# Changing a minibinder against a YhcH/YjgK/YiaL family protein

The surface this binder covers runs along a helix of the target, through the following loop and onto a strand, mixing hydrophobic side chains with charges and exposed backbone groups. The target is a YhcH/YjgK/YiaL family protein from Draconibacterium, possibly a single domain of it, and the binder has 82 residues.

Target sequence: MITDTLKSCFIYFKINTYFKESFDFIKTLNENTPVGSYEIVPGLIAHVMEYETGETFQYGWEAHKKFIDIQYCLRGRERIQWTPLSPKLNPTIEYDSENDRTFFQGPGENTFIDTGKDIFALFFPNDAHAPQLCVENPEFIKKVVVKVPVNS

Starting binder: MFIKELTPEVREILREVVEFVRENPEVFRSEGDEGVQLDFGETEDYRFRVAYNEESDIVYVFILSKEGRPAGLKAIDLEEYQ

Co-folded model of the target and the binder:
């Protein structure tokens, strides 16, 4: 898992050839960018979404198999709990190949990332996470998630 | 969800966007942390919004339905555009 300021994103560009293109696109977005999906280049898709944050994430943990997540708030702040995948996490909903997602229940780490203005979070396939948490109080947020192919 | 083929009308919009950005890169510069996006015309079926990353020299053309939903995105590298 990586969390850092958006200005520092260049540090990570050598990890995956799509990271530069992903961060270049993210930097052009604002709170008025329409909700929906955008294909930055073939195979590199960004999703702009909105929802209200809460005190719990009802699905427990989620992780991805085919894509790395780059998550950034365009409006508001989101708290995301992190844990590495382990045998203690049990799949509760089978792998959804359309959304590249598995849900898990089980004990995880007490590690939290507060995203929002200037702070991104990046999750590899081994990074299970519980998103949609409020920092202090529930708020209506807007965020972008760029799905980066793990192969590169 | 993505435009498969660009119509002549859309290709003309893309050409006009490139010309505009080349002549007016400063309109996309922000004093804040947020990106600048500008509405840039429409066709019968689509509305267009434009962003520019000056550091990478890439223009992003957001192709939106008349209702404002994403219908496509075109990333144009200005150094390679003919």
């Amino acid at each position: 898992m990586i969390t850092d300021t958006l200005k520092s994103c260049f540090i990570y560009f050598k990890i995956n050839t799509y990271f530069k293109e992903s961060f270049d696109f993210i930097k052009t977005l604002n709170e008025n960018t329409p909700v929906g999906s955008y294909e930055i280049v073939p195979g590199l898709i960004a999703h702009v979404m909105e929802y209200e944050t809460g005190e719990t994430f009802q699905y427990g943990w989620e992780a991805h198999k085919k894509f790395i997540d780059i998550q950034y708030c365009l409006r508001g702040r989101e708290r995301i709990q992190w844990t590495p995948l382990s045998p203690k996490l049990n799949p509760t909903i089978e792998y959804d190949s359309e959304n590249d997602r598995t849900f898990f229940q089980g004990p995880g780490e007490n590690t939290f990332i507060d995203t929002g203005k200037d702070i991104f979070a990046l999750f590899f396939p081994n990074d299970a996470h519980a998103p949609q948490l409020c920092v202090e109080n529930p708020e209506f947020i807007k965020k972008v998630v760029v799905k980066v192919p793990v192969n590169s | 969800m993505f435009i498969k083929e660009l119509t002549p009308e859309v290709r003309e919009i893309l050409r006009e966007v490139v010309e505009f950005v080349r002549e007016n890169p400063e309109v996309f510069r922000s004093e804040g942390d947020e990106g600048v996006q500008l509405d840039f015309g429409e066709t019968e079926d689509y509305r267009f919004r434009v962003a520019y990353n000056e550091e990478s020299d890439i223009v992003y053309v957001f192709i939106l339905s008349k209702e404002g939903r994403p219908a496509g995105l075109k990333a144009i590298d200005l150094e390679e555009y003919q």

Every structure and outcome here was computed, and none was confirmed by experiment. Each mutant was built on the best design so far and compared with it. Residues belong to the binder unless marked as the target's.

## 1. Two loops and the second strand

Taken together, D33→N + Y52→S + N53→R + P70→W appeared to disfavor predicted binding strongly. D33 had sat near the like-charged target D118, and Y52 had grazed target T28. N53 had hydrogen-bonded to the backbone of target D24, while P70 lay against target P34, V35, G36 and Y38. The mutant had no reliable pose, so any benefit from removing the repulsion could not be separated from the cost of enlarging two contact residues.

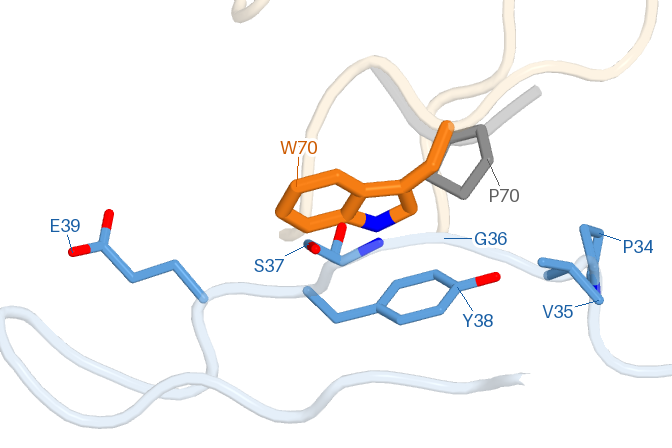
P70→W laid onto the earlier pose beside target P34 to E39, with the old side chain gray, the new one orange and target residues blue. These views use one predicted model apiece and draw its polar contacts as dashes; some don't hold up in repeat predictions, and the text doesn't count them.

## 2. The N-terminus

With M1→R, predicted binding came out stronger than for the starting design. Methionine had only brushed target S37, and arginine made no lasting contact, so the contacts did not explain the gain. R1 was carried forward.

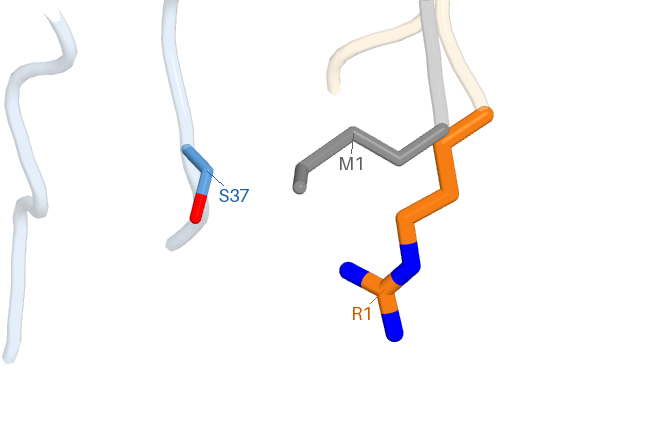
M1→R near target S37.

## 3. Position 49 in the second strand

With R49→Y in place, predicted binding fell sharply. Arginine had hydrogen-bonded to the backbone of target N32, whereas tyrosine held no steady contact. A long, flexible hydrogen-bond donor probably reaches this target loop more easily than a rigid ring does. R49 stayed.

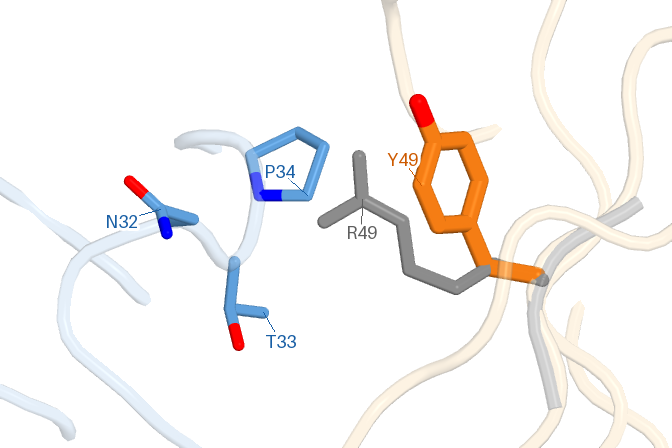
R49→Y beside target N32, T33 and P34.

## 4. Loop positions 4, 33 and 35

Introduced into the best design so far, K4→R + D33→G + G35→P produced a gain in predicted binding. R4 formed a salt bridge with target E39, where lysine had made no steady contact. G33 removed the negative charge near target D118.

P35 gave up glycine's backbone hydrogen bond with target L29, as expected of a residue with no amide hydrogen. It kept the bond to target N30 and rested its ring on target K27, T28 and L29. Q37 and R49 also settled against target N30 and N32, respectively. Any of the three changes could have helped, and all were kept.

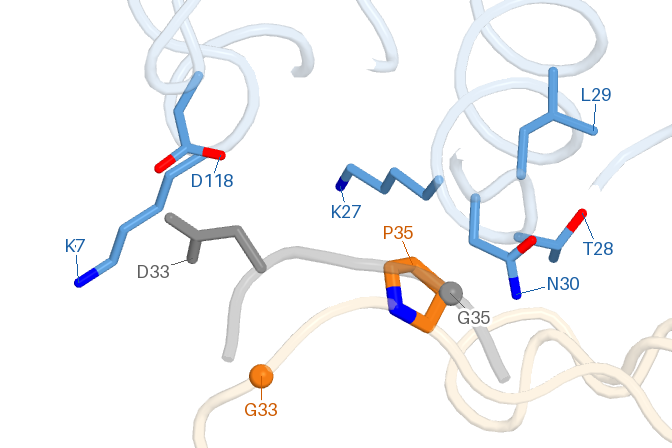
G35→P and D33→G with target K27 to N30 and D118.

## 5. Positions 37, 49, 60 and 73

The binder carrying Q37→H + R49→S + Y60→K + L73→W was predicted to bind far less well than the best design so far. Q37 had hydrogen-bonded to target T28 and T33, and R49 had touched target N32. Y60 and L73 had both covered target F25, where a charged lysine or an oversized tryptophan might fit poorly. No dependable pose emerged to tell these effects apart.

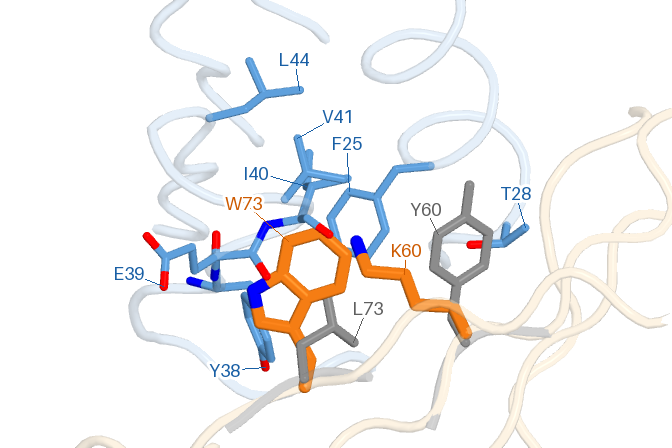
L73→W and Y60→K laid onto the earlier pose near target F25, T28, Y38 and I40.

## 6. Positions 13, 27, 71 and 74

After I13→V + V27→A + A71→V + K74→R, the modelled interface was plausibly more stable. These positions, in the first helix, a loop and the fourth strand, made no steady target contact before or after, and Q37 even lost its packing against target N30. The contacts left the gain unexplained, though an effect on the binder's own fold is possible. All four changes were carried forward.

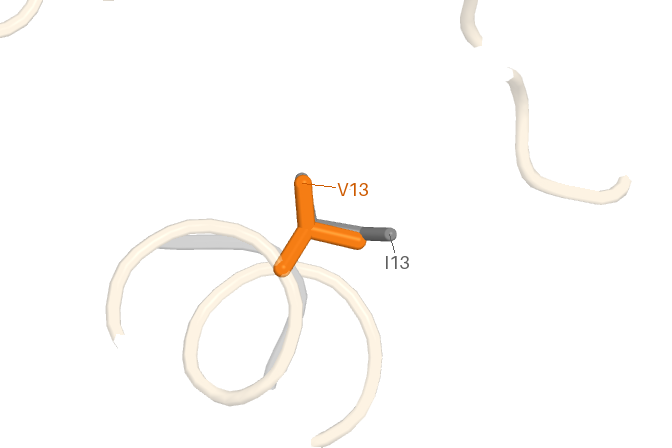
I13→V, with no target residue close enough to draw.

## 7. Tyrosines at 53, 64 and 70

As a set, N53→Y + L64→Y + P70→Y appeared to weaken predicted binding greatly. N53 had bonded to the backbone of target D24, L64 had leaned on target P34, and P70 on target V35, G36 and Y38. The mutant could not be placed with confidence, perhaps because the rings crowded sites that suited smaller residues.

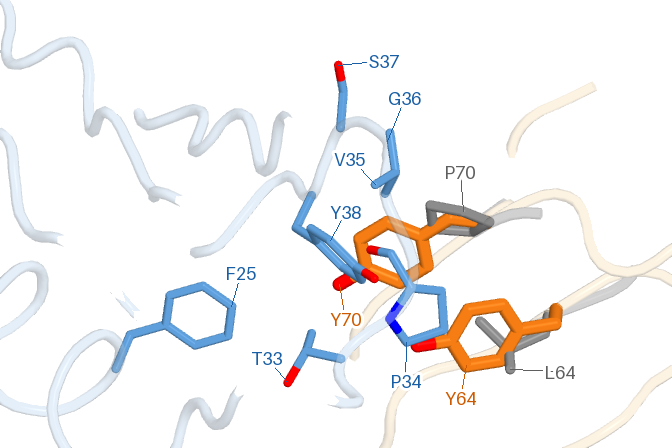
P70→Y and L64→Y laid onto the earlier pose near target T33 to Y38.

## 8. Loop position 37

With Q37→F, predicted binding came out much weaker than for the best design so far. Glutamine had hydrogen-bonded to target T33 and the backbone of target T28. Phenylalanine lay against target T28, L29 and N30 but could make neither bond. P35 also lost touch with target K27, and R49 with target P34, its partner by this stage. The new packing apparently could not replace the polar contacts.

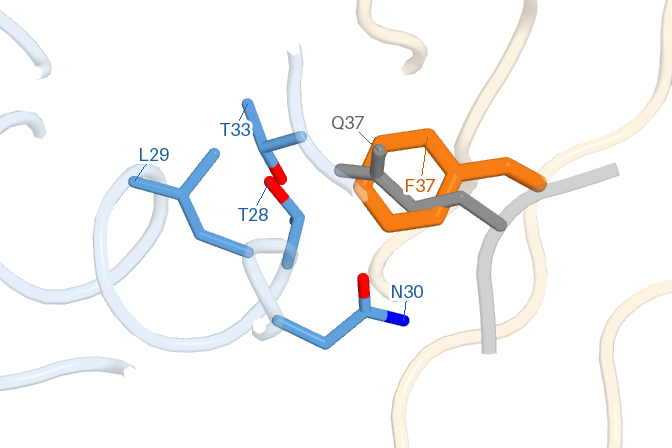
Q37→F beside target T28, L29, N30 and T33.

## 9. Positions 2, 51, 53 and 60

With F2→L + A51→L + N53→F + Y60→F in place, predicted binding dropped steeply. F2 had spread across target S37, Y38, E39 and I45, and A51 had sat against target T28. N53 and Y60 had hydrogen-bonded to the backbone of target D24 and F25, respectively, which phenylalanine side chains cannot do. Without a trustworthy pose, that loss remained only one possible cause.

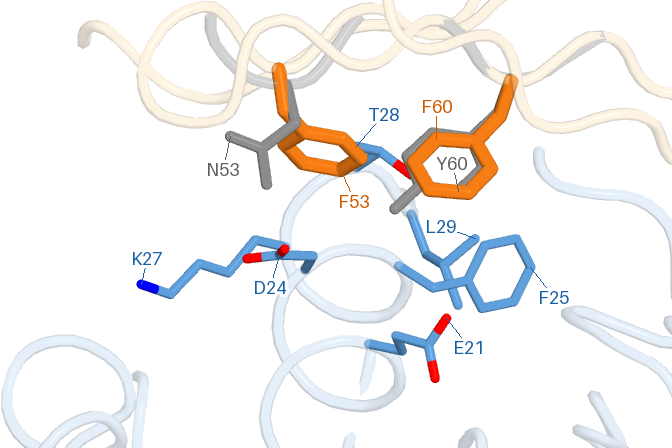
Y60→F and N53→F laid onto the earlier pose near target D24, F25 and T28.

## 10. Polar residues at 37, 49 and 51

Introduced into the best design so far, Q37→T + R49→Q + A51→Q produced a large loss in predicted binding, with no well-defined pose. Threonine may have been too short for Q37's bonds to target T28 and T33. The glutamines replaced R49 against target P34 and the much smaller A51 against target T28. Polarity alone did not seem sufficient here.

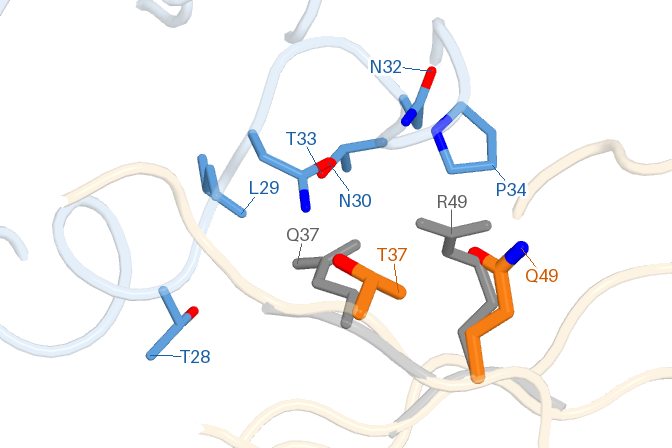
Q37→T and R49→Q laid onto the earlier pose near target T28, N32, T33 and P34.

## 11. Amides at 36, 51 and 56

The binder carrying V36→Q + A51→N + S56→N fell far short of the best design so far in predicted binding. In the loops, V36 had only skimmed target N30, and S56 target K20 and D24. A51 had the firmer contact, on target T28, which made crowding there a reasonable suspect, but the pose was too uncertain to check.

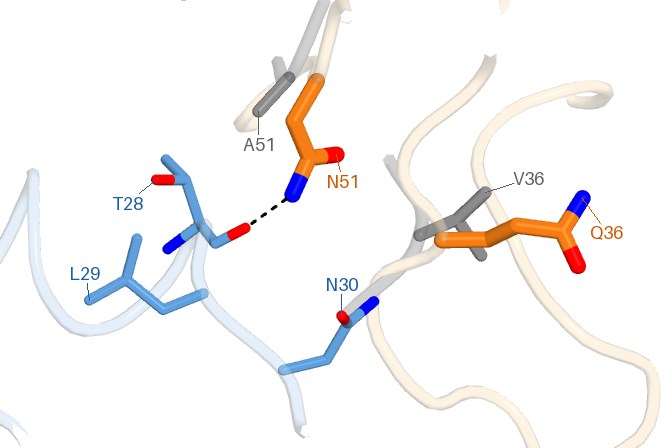
A51→N and V36→Q near target T28, L29 and N30.

## 12. Positions 49, 55 and 70

After R49→A + E55→R + P70→Y, the modelled interface was plausibly much less stable. E55, in a loop, had formed a salt bridge with target K27, so arginine would set like charges together. Alanine shortened the side chain that had reached target P34, and tyrosine added bulk by target V35, G36 and Y38. No reliable pose showed which mattered.

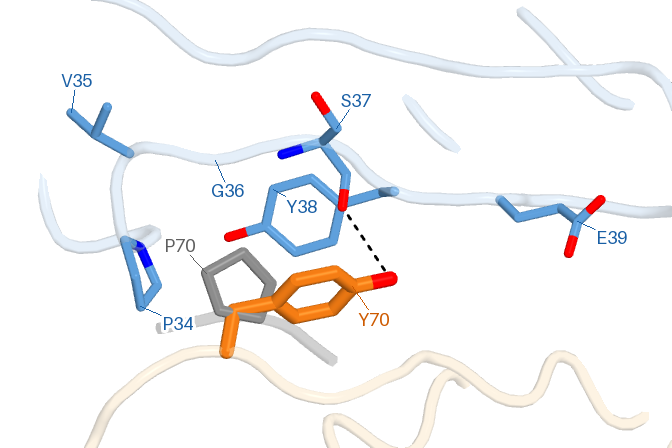
P70→Y beside target P34 to E39.

## 13. Positions 37, 56, 60 and 68

Taken together, Q37→Y + S56→K + Y60→H + G68→Y appeared to disfavor predicted binding heavily, leaving the pose unresolved. S56 had been on the fringe by target K20 and D24, and G68 by target P34. The likelier costs were Q37's hydrogen bonds and Y60's coverage of target D24, F25 and T28, which a smaller histidine might not match.

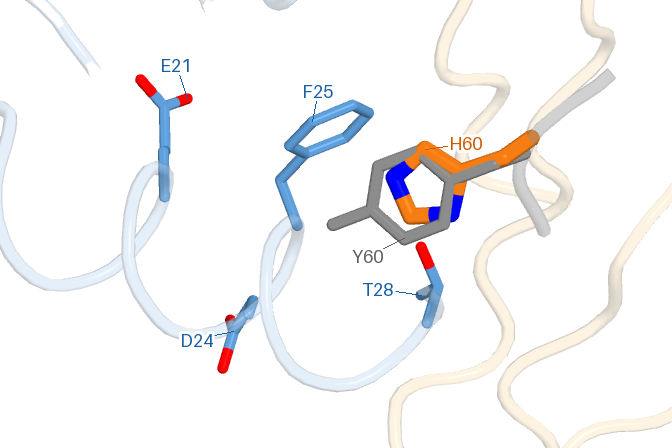
Y60→H near target E21, D24, F25 and T28.

## 14. Positions 2, 51, 55 and 75

With F2→V + A51→I + E55→R + A75→R, predicted binding came out far below the best design so far. Valine offered less surface than F2 to target S37, Y38, E39 and I45, while isoleucine added bulk at target T28. The arginines reversed the charge facing target K27 and replaced an alanine that had just reached target I40. With no credible pose, each remained a suspect.

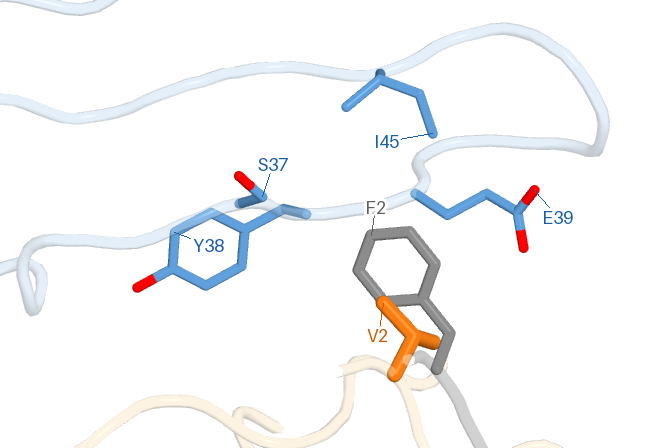
F2→V beside target S37, Y38, E39 and I45.

## 15. Positions 53, 55 and 60

With N53→I + E55→L + Y60→K in place, predicted binding fell a long way, and the pose was uncertain. These residues had all gripped the target helix, N53 at target D24, E55 at target K27, and Y60 around target F25. Removing an amide, a complementary charge and an aromatic ring together probably undid that grip.

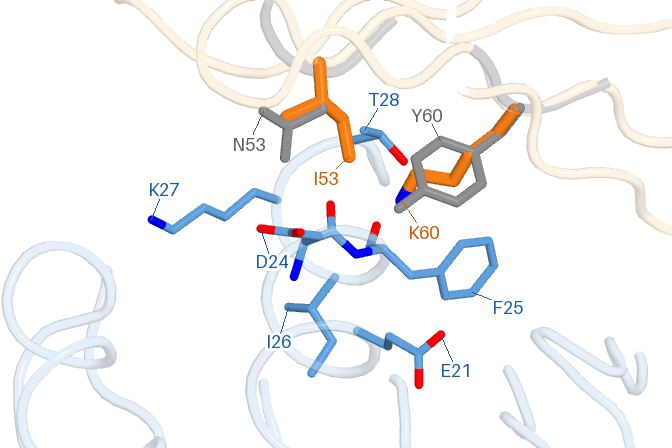
Y60→K and N53→I laid onto the earlier pose near target D24, F25, K27 and T28.

## 16. Positions 49, 53 and 68

Introduced into the best design so far, R49→Y + N53→Q + G68→Q produced a steep loss in predicted binding and no settled pose. Glutamine lengthened the amide that had bonded to target D24 and added a side chain at 68, near target P34. R49→Y had already been costly alone, so this mutant said little about either glutamine.

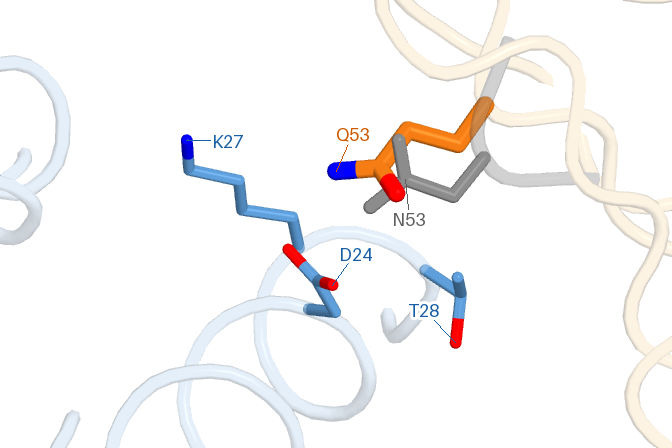
N53→Q near target D24, K27 and T28.

## 17. Positions 1, 47 and 79

The binder carrying R1→Q + R47→K + E79→A roughly matched the best design so far in predicted binding. Neither the loop positions 1 and 79 nor the strand position 47 held a target contact before or after. This suggested that the earlier gain at position 1 did not require arginine specifically. The changes were not kept.

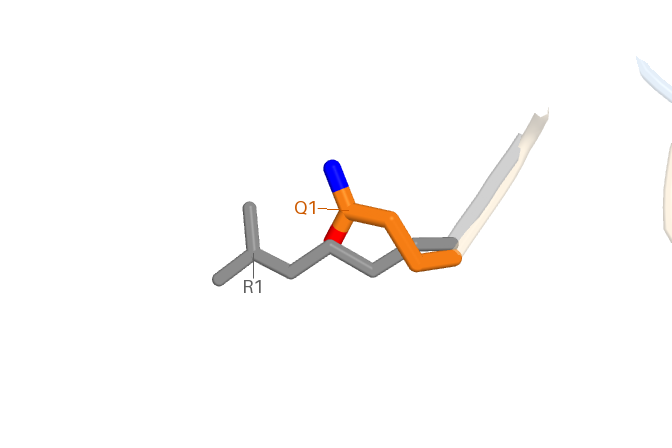
R1→Q, with no target residue near enough to draw.

## 18. Positions 62, 64 and 73

After F62→A + L64→Y + L73→A, the modelled interface was plausibly far less stable, and the binder had no convincing placement. F62 had covered target F25, L29 and Y38, and L73 target F25 and I40. Alanines would probably leave this hydrophobic patch unfilled, though the larger residue by target P34 may also have contributed.

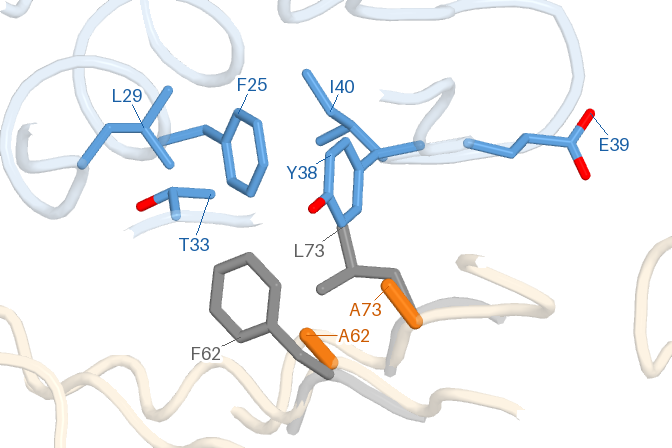
L73→A and F62→A laid onto the earlier pose near target F25, L29, Y38 and I40.

## The resulting design

Mutant 6 was the best overall, carrying M1→R + K4→R + I13→V + V27→A + D33→G + G35→P + A71→V + K74→R. It was predicted to bind far better than the starting design, with a confidently modelled interface.

Final binder: RFIRELTPEVREVLREVVEFVRENPEAFRSEGGEPVQLDFGETEDYRFRVAYNEESDIVYVFILSKEGRPVGLRAIDLEEYQ

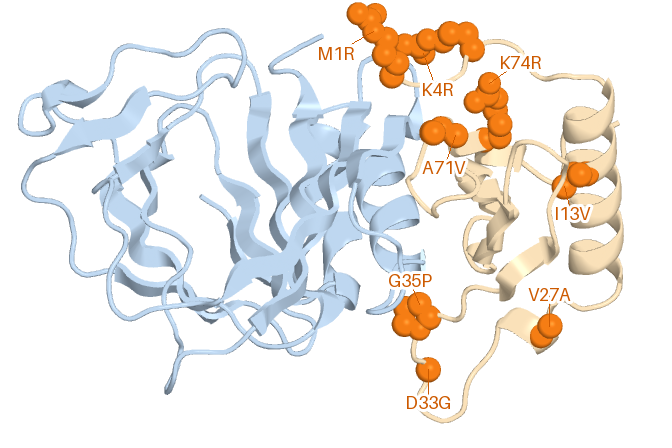
The final complex, with the target pale blue, the binder pale orange and side chains that differ from the start as orange spheres.

## What this target wants from a binder

The predictions favored hydrophobic cover for target F25, L29, Y38 and I40, supplied by Y60, F62 and L73. F2 extended that cover along the target strand, while L64 and P70 followed the adjoining loop and the strand's start, and the small A51 fitted against target T28.

Around this patch, they favored side chains able to hydrogen-bond to the target backbone: Q37, N53 and the hydroxyl-bearing Y60. They also favored the long R49 by the target loop, P35 against the helix end, and complementary charges, with R4 facing target E39 and E55 facing target K27.

The clearest things to avoid were phenylalanine at 37 and tyrosine at 49, each tested alone. Evidence from combined changes also argued, less directly, against bulk at 51, 53, 64 and 70, smaller residues at 2, 62 and 73, replacing Y60, and like charges facing target K27 or D118.